Designing a nanobody against a Mycobacteriales monooxygenase

How do you grip a protein surface that is part oily and part polar? On this Mycobacteriales monooxygenase, the site is a set of strands where leucine, valine and cysteine mingle with glutamate, glutamine and histidine, bordered by loops carrying acidic residues. A binder has to cover the nonpolar patches without stranding their polar neighbors.

The target sequence, possibly a single domain of the enzyme: MAIIGSYERHPDLGCEAVVFLDEESDACVQLQRDLPGGPRAAEYCLTTGASAPVYDAVTQWRRVDDRFEFALVPRAARLFGDEVISFDVIAGDDVTVDELAEHVERLLR

The starting binder, a 126-residue nanobody: QVQLVESGGGLVQAGDSLRLSCAASGRTAIIIAMAWFRQAPGKEREFVAAIELGDGSTYYADSVRGRFTISKDNAKNTVNLRMNSLKSEDTAIYYCAASLLLLGDKIGLEEAYKYWGQGTQVTVSS

Folding the sequences together gives this model.
């Protein structure tokens, strides 16, 4: 079972996102942030479309090889049912896992 | 990878009500917001209503506020538009659209929506 990671930049909408899609369960987790200079560029949100977005939802994250792990603030942990979400990532078209990790690091700062 | 199918359009009289439905299929988990747009003959497509699927927040164009209601049915991956007190000015092709982004104040921007239905005709005669 693969979790497909991708990166999207939307200058016309003033935001960028890292998207993690589970093809088998059709579940999605997305990190979204306004581009620099935007009114909310100082924070990011974690969203799934199934519940309200949680801003600044990640307390720590790490990567070991292709495995991404995100420790969640209590509010996000309640919504996702786990204090840590983790998965093995396959990079989508036009991005590498290393590049995805760089995007994650930048978005979570 | 996401398909949207509208239904419920038709010919009605001014003052009537009509209910449109939009069924999403495919990779519906990636959808963050859904909206209705409409295009009258000779005019540009315009925003009608939208809903953020995560928290249920709704948004309306001023021309339809108080008359139209957007709602979701999570069990069916369906968004509905109930249109009350229809006017001849509401005559248009109504399009369902879906976005992969949390949009906020950009909810009314056509370019924010990646997936579009084929449209359903609504005609309001006097």
């Amino acid at each position: 079972m693969a979790i497909i990671g991708s990166y999207e930049r939307h200058p016309d909408l003033g935001c960028e996102a890292v998207v993690f899609l589970d093809e088998e369960s059709d579940a999605c987790v997305q990190l979204q942030r306004d581009l620099p200079g935007g009114p909310r560029a100082a924070e990011y949100c974690l969203t799934t479309g199934a519940s309200a977005p949680v801003y600044d939802a990640v307390t720590q994250w790490r990567r070991v090889d292709d495995r991404f792990e995100f420790a969640l603030v209590p509010r996000a942990a309640r919504l996702f049912g786990d204090e840590v979400i983790s998965f093995d990532v396959i990079a989508g078209d036009d991005v590498t896992v290393d590049e995805l990790a760089e995007h994650v690091e930048r978005l979570l700062r | 990878q996401v398909q949207l199918v509208e239904s419920g359009g038709g010919l009605v009289q001014a003052g009537d009500s009509l209910r449109l439905s939009c069924a999403a299929s495919g990779r519906t988990a990636i959808i963050i917001a859904m909206a209705w747009f409409r295009q009258a003959p000779g005019k540009e497509r315009e925003f009608v209503a939208a809903i953020e699927l995560g928290d249920g927040s709704t948004y309306y164009a001023d021309s339809v506020r108080g008359r139209f209601t957007i709602s979701k049915d999570n069990a069916k991956n369906t968004v509905n538009l109930r249109m009350n007190s229809l006017k001849s000015e509401d005559t248009a092709i109504y399009y369902c659209a879906a976005s992969l982004l949390l949009l906020g104040d950009k909810i009314g921007l056509e370019e924010a929506y990646k997936y579009w239905g084929q449209g359903t005709q609504v005609t309001v005669s006097s």

All structures and binding outcomes here are computed, not measured. Numbering runs sequentially along each chain, without an antibody scheme. Mutations are always in the binder, whose recognition loops are CDR1, CDR2 and CDR3. Each variant is built on and compared with the current lead, initially the starting design.

What does Ile30→Tyr + Ala112→Ile do? Result: a large predicted loss. In the lead, CDR1's Ile30 rests against target Leu21 and Cys28, and CDR3's Ala112 against target Leu13. Both replacements add bulk and might crowd these spots, but the variant has no reliable pose to inspect.

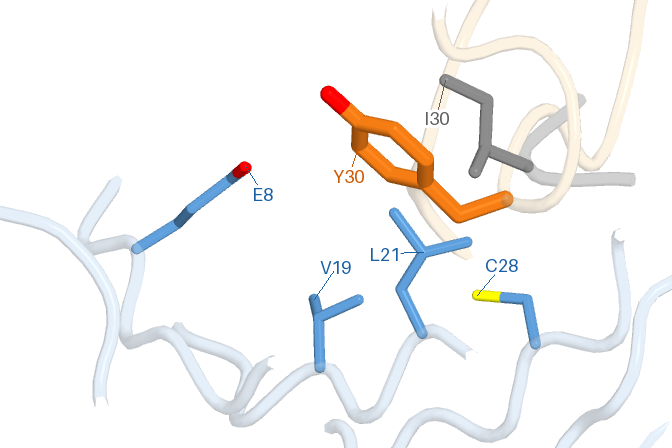
Ile30→Tyr near target Val19, Leu21 and Cys28, with the old side chain gray, the new one orange and target residues blue. In every panel, a dashed line is a polar contact in that particular model; the text counts only contacts that most of the models share.

How does Arg27→Tyr + Leu101→Asn fare? Result: the calculation strongly disfavors it. CDR1's Arg27 had a salt bridge to target Glu23, which tyrosine cannot make. CDR3's Leu101 lay against target His10 and Cys15, where asparagine offers less nonpolar surface. With the new pose uncertain, either could be responsible.

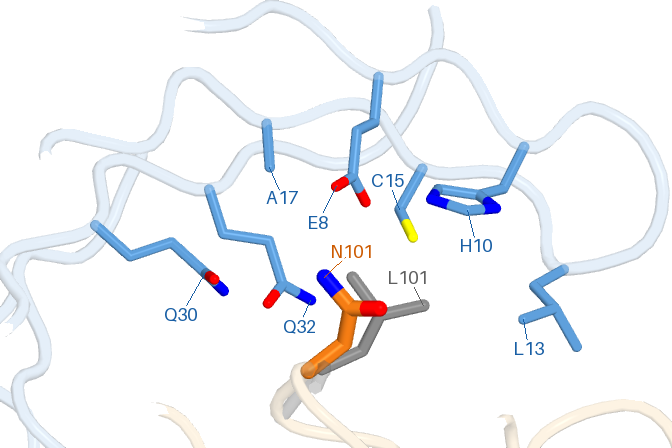
Leu101→Asn near target His10 and Cys15, with the variant overlaid on the earlier design's pose.

What about Leu53→Ser + Leu100→His? Result: predicted binding is improved, making this the current lead. Position 53, in CDR2, only grazes target Gly49 either way. In CDR3, His100 keeps the backbone hydrogen bond to target Gln30 and adds packing and a hydrogen bond with target Glu8, a plausible source of the gain. Elsewhere, Arg27 trades its salt bridge for bonds to the target backbone, and binder Gly54 loses its bond to target Gly49.

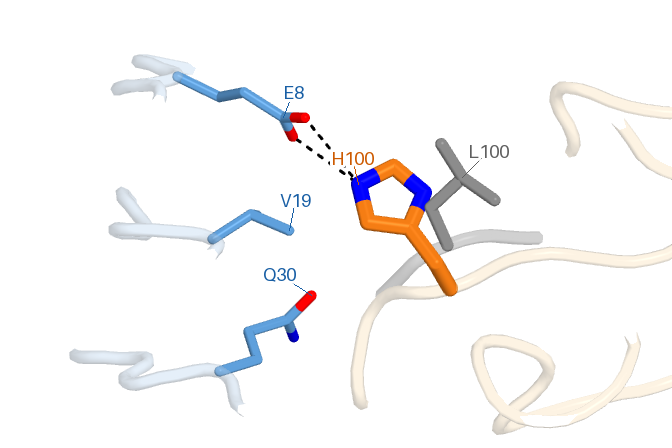
Leu100→His beside target Glu8, Val19 and Gln30.

What happens with Ala29→Tyr + Leu101→Asn? Result: predicted binding falls sharply, and no trustworthy pose emerges. CDR1's small Ala29 sat against target Asp26, while Leu101 covered target His10 and Gln32. Asn101 has now appeared in two heavy losses, which casts suspicion on it without isolating it.

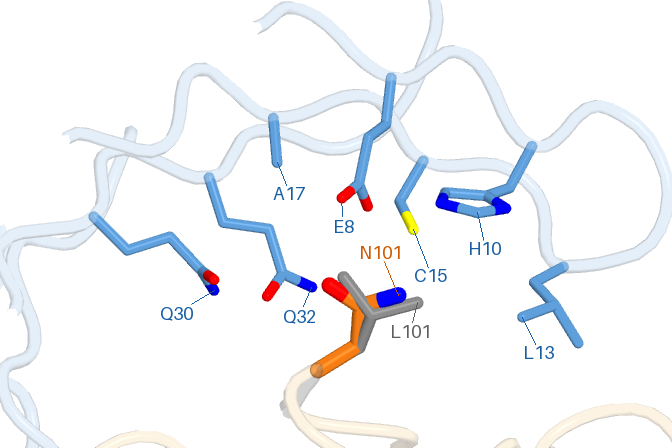
Leu101→Asn near target His10 and Gln32, with the variant superimposed on the earlier design's pose.

Where does Leu109→Gln + Ala112→Ile take us? Result: to a large predicted loss, with the binder's placement uncertain. CDR3's Leu109 had no lasting target contact, though it might support its own loop. Ile112 recurs from an earlier loss, so the space beside target Leu13 may suit only a small residue.

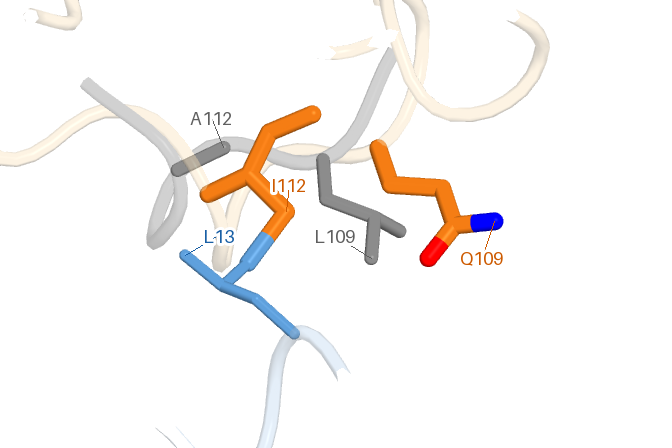
Ala112→Ile and Leu109→Gln, shown with target Leu13.

How about Asp55→Trp + Leu101→Gln? Result: strongly disfavored by the calculation, again without a dependable pose. CDR2's Asp55 only brushed target Ala52. Glutamine is closer to leucine's length than asparagine is, but its polar amide may be a poor substitute against target His10 and Gln32.

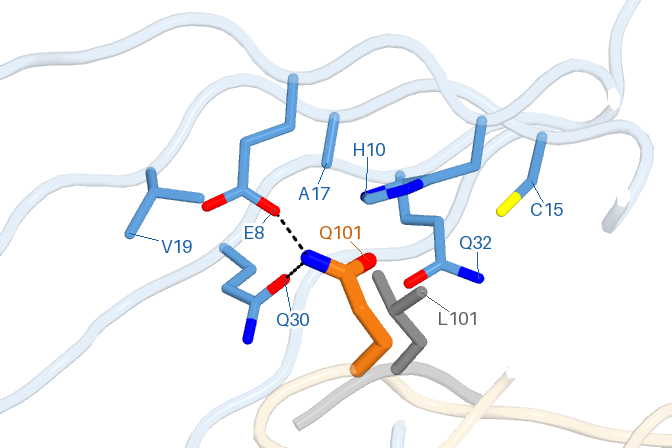
Leu101→Gln near target His10, Cys15 and Gln32.

What comes of Leu101→Ala + Lys106→Ile? Result: predicted binding is greatly reduced, and the pose is unresolved. Alanine is nonpolar but probably too short to fill Leu101's place. CDR3's Lys106 also lay against target Leu13, so two contacts are altered at once.

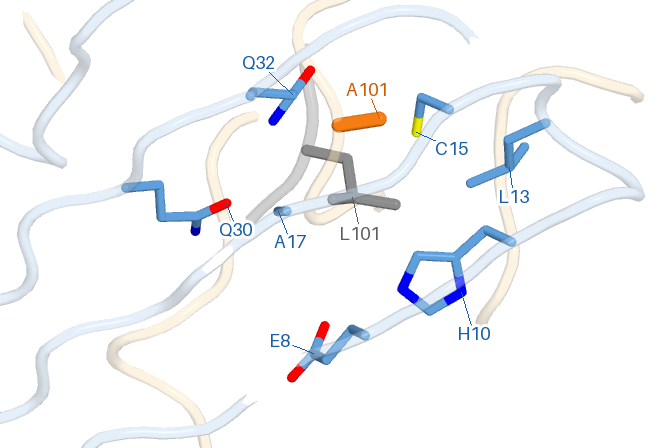
Leu101→Ala near target His10 and Gln32.

What is the effect of Ile30→Gly + His100→Phe? Result: a predicted loss. Gly30 hardly reaches target Cys28, where isoleucine packed. Phe100 keeps the backbone bond to target Gln30, but its ring cannot hydrogen-bond to target Glu8, and that contact disappears.

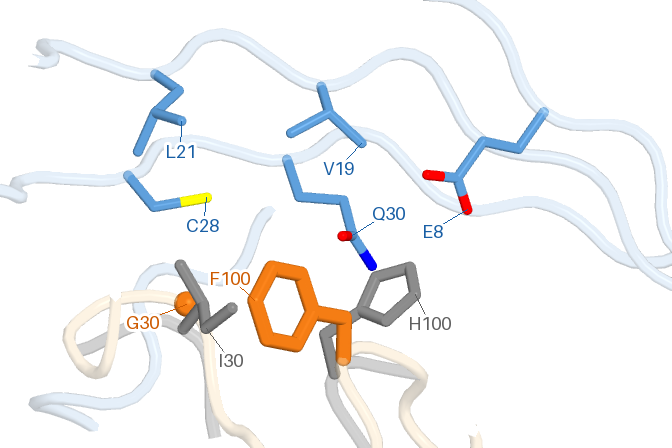
His100→Phe and Ile30→Gly near target Glu8, Cys28 and Gln30.

How does Ile32→Leu + Ser53→Leu compare? Result: the calculation favors it, and it becomes the current lead. CDR1's Leu32 lies against target Thr47 just as isoleucine did, and the restored Leu53 makes no consistent target contact. The contacts do not explain this gain.

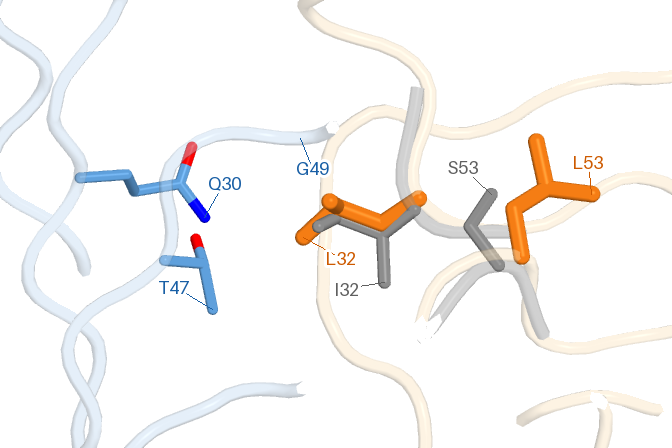
Ile32→Leu and Ser53→Leu near target Thr47 and Gly49.

What does Ile30→Gly + His100→Asn bring? Result: predicted binding is reduced. Asn100 preserves the hydrogen bonds to target Glu8 and Gln30 but lacks histidine's packing on the glutamate. Gly30 again gives up most contact with target Cys28, so lost packing at either position could matter.

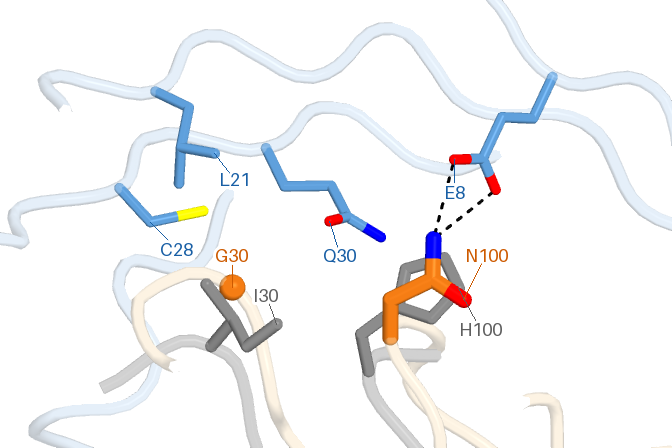
His100→Asn and Ile30→Gly near target Glu8, Cys28 and Gln30.

What about Asp55→Trp + Leu102→Ser? Result: it is disfavored by the calculation. Trp55 picks up contact with target Ala52. In CDR3, Ser102 retains the backbone bond to target Gln32 but loses leucine's packing on target Cys45 and Pro53, which suggests that this nonpolar patch needs covering.

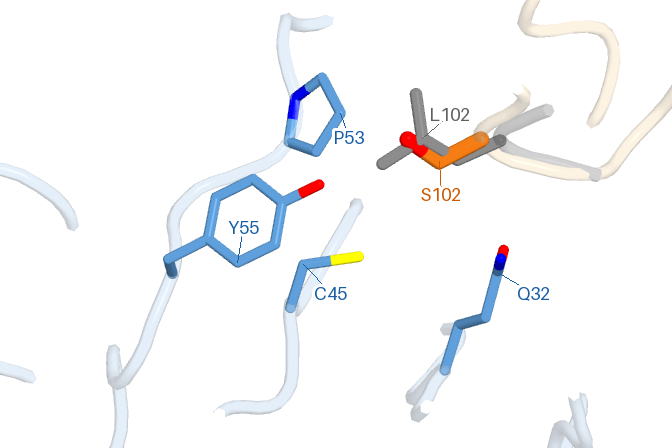
Leu102→Ser near target Gln32, Cys45 and Pro53.

How does Leu101→Ile + Leu102→Ile fare? Result: a large predicted loss. Ile101 still meets target His10 and adds target Leu13. Ile102 keeps target Pro53 but swaps packing on target Cys45 for Gln32, while binder Ile30 leaves target Cys28. These are isomers, so shape probably matters: branching nearer the backbone may shift the binder's seating.

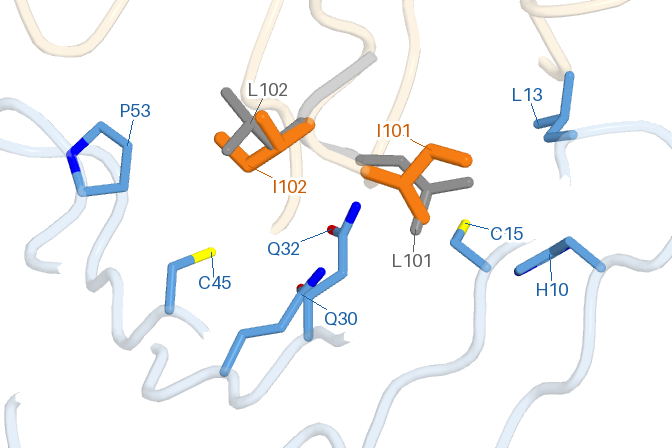
Leu101→Ile and Leu102→Ile near target His10, Leu13, Cys45 and Pro53.

What happens with Arg27→Lys + Ala29→Thr? Result: predicted binding is essentially unchanged, so the lead stays. Lys27 replaces packing on target Leu21 with hydrogen bonds to the backbone of target Asp22 and Ser25. Thr29 sits against target Asp26 as alanine did. This edge seems to accept conservative swaps.

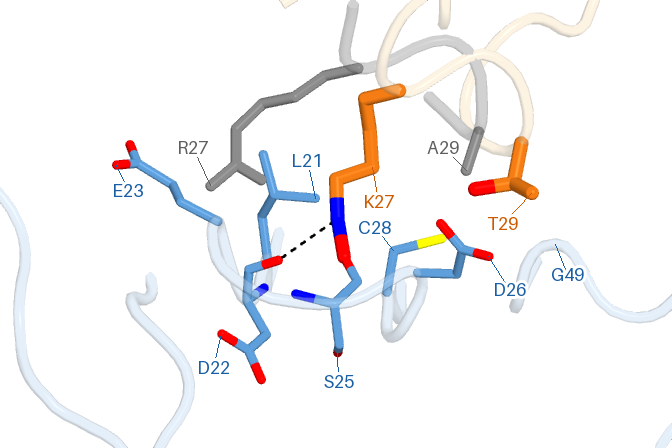
Arg27→Lys and Ala29→Thr near target Leu21, Asp22, Ser25 and Asp26.

What does Asp55→Gly + Leu103→Val do? Result: predicted binding drops steeply. Position 55 has no stable target contact before or after, and CDR3's position 103 only skims target Leu13. Binder Ala112 does lose its packing on that leucine, hinting at a loop shift, but the contacts explain little of so large a loss.

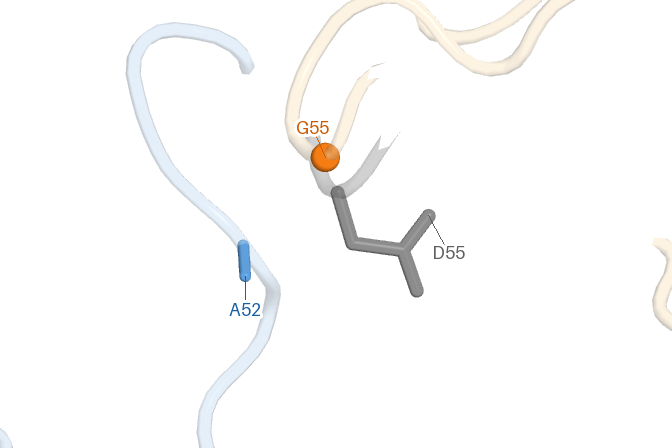
Asp55→Gly, shown with target Ala52.

How about Gly54→Tyr + His100→Arg? Result: the calculation strongly disfavors it. CDR2's Tyr54 gains packing on target Ala52 and Pro53. Arg100 forms a salt bridge with target Glu8, but loses histidine's packing there and bonds to target Gln30 without the former backbone link. That link may matter more than charge pairing, though replacing a flexible glycine could also hurt.

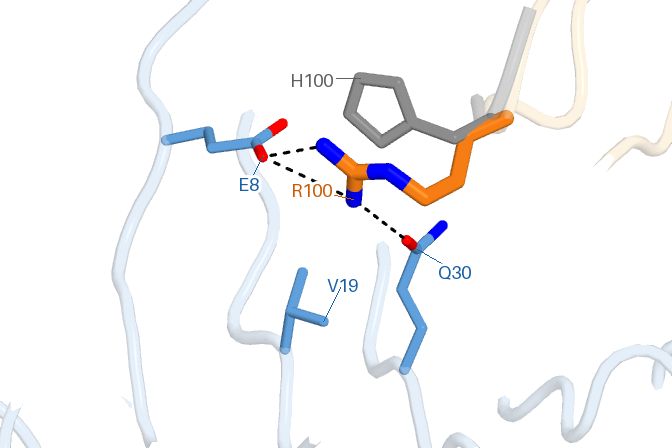
His100→Arg beside target Glu8 and Gln30.

What comes of Asp55→Glu + Lys106→Leu? Result: a predicted loss. The longer Glu55 reaches target Ala52, and Leu106 rests on target Leu13 as lysine did. The contacts give no clear reason, although losing a positive charge near this acidic target might contribute.

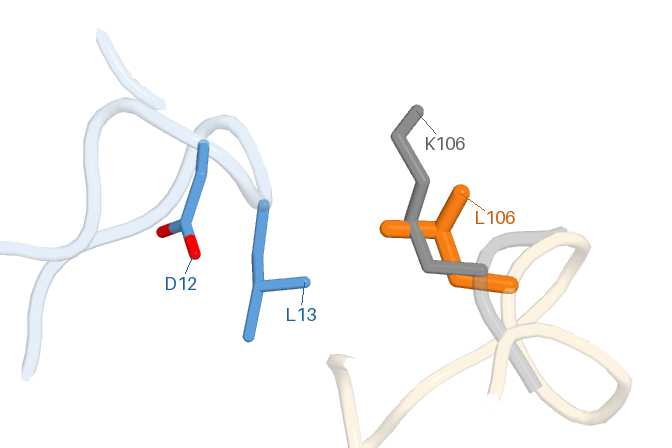
Lys106→Leu near target Asp12 and Leu13.

What is the effect of Leu102→Tyr + Glu111→Arg? Result: predicted binding is reduced. CDR3's Arg111 gains a hydrogen bond to the backbone of target Asp12. Tyr102 holds on to target Gln32 and Pro53 but loses Cys45, as serine and isoleucine did, so leucine's fit there may be hard to copy.

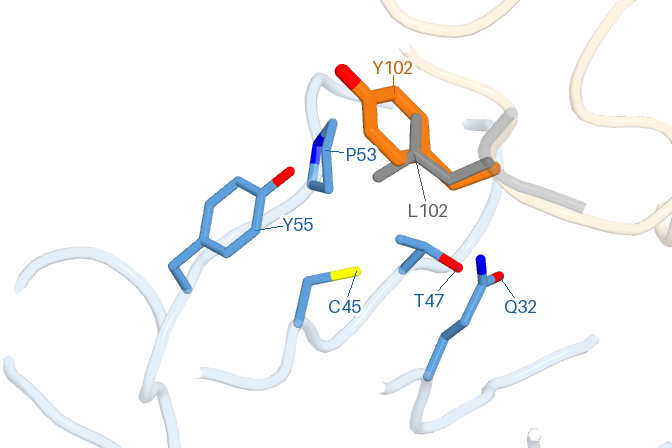
Leu102→Tyr near target Gln32, Cys45 and Pro53.

How does Ala29→Val + Gly54→Asp compare? Result: the calculation is about neutral, and the lead is retained. Asp54 packs against target Pro53 and hydrogen-bonds to target Tyr55. Meanwhile Val29 leaves target Asp26, and Arg27 leaves target Leu21. Gains and losses may cancel.

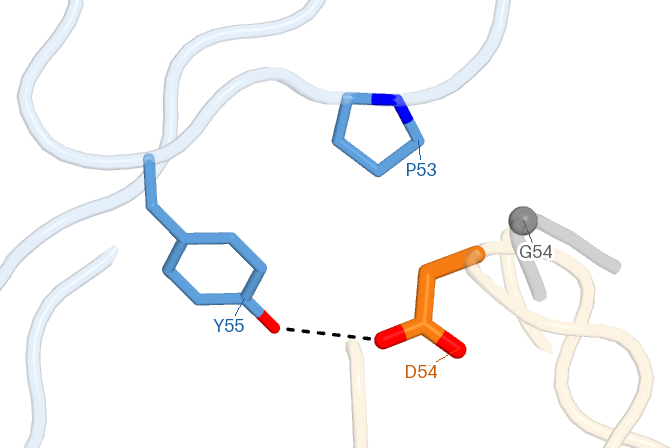
Gly54→Asp near target Pro53 and Tyr55, with the old binder overlaid on the new pose.

What does Ile30→Trp + Glu111→Val bring? Result: a predicted gain, and a new current lead. Where isoleucine touched only target Cys28, Trp30 spans target Val19, Leu21 and Cys28 and hydrogen-bonds to target Gln30. A broad ring with one polar NH suits this mixed surface. Val111 packs against target Asp12 and removes a potentially repelling negative charge, so either mutation may contribute.

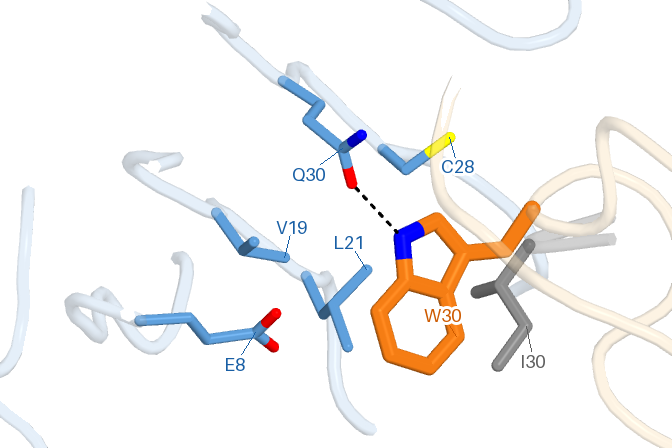
Ile30→Trp beside target Val19, Leu21, Cys28 and Gln30.

That variant is the best overall, carrying Ile30→Trp + Ile32→Leu + Leu100→His + Glu111→Val. Its predicted binding is far better than the starting design's, with moderate confidence in the modelled interface.

The final sequence: QVQLVESGGGLVQAGDSLRLSCAASGRTAWILAMAWFRQAPGKEREFVAAIELGDGSTYYADSVRGRFTISKDNAKNTVNLRMNSLKSEDTAIYYCAASHLLLGDKIGLEVAYKYWGQGTQVTVSS

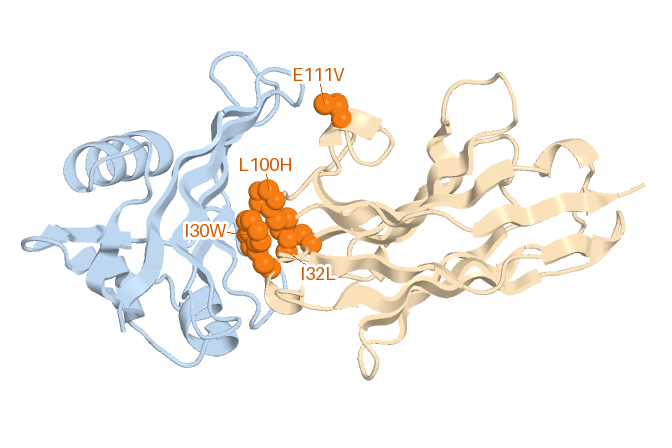
The final complex, with the target pale blue, the binder pale orange and side chains that differ from the start as orange spheres.

So what does this target want? The predictions favor a CDR3 anchored by backbone hydrogen bonds to target Gln30 and Gln32. Binder position 100 does best as histidine, which both bonds to and packs against target Glu8. Positions 101 and 102 do best as leucines, the first on target His10 and Gln32, the second on target Cys45, Pro53 and Tyr55. In CDR1, the favored arrangement has tryptophan at 30 across the nonpolar patch, leucine at 32 on target Thr47, and arginine or lysine at 27 bonding to the loop around target Asp22. Binder Lys106 and a small Ala112 flank target Leu13, with an uncharged Val111 beside target Asp12.

Because mutations came in pairs, individual preferences remain inferences. Still, the predictions argue against replacing either central leucine, even with isoleucine, and against glycine at 30, isoleucine at 112, or trading His100 for a salt bridge. Added CDR2 contacts never came with a predicted gain. What the predictions favor is close nonpolar fit on the target's strands, with hydrogen bonds for the polar groups alongside.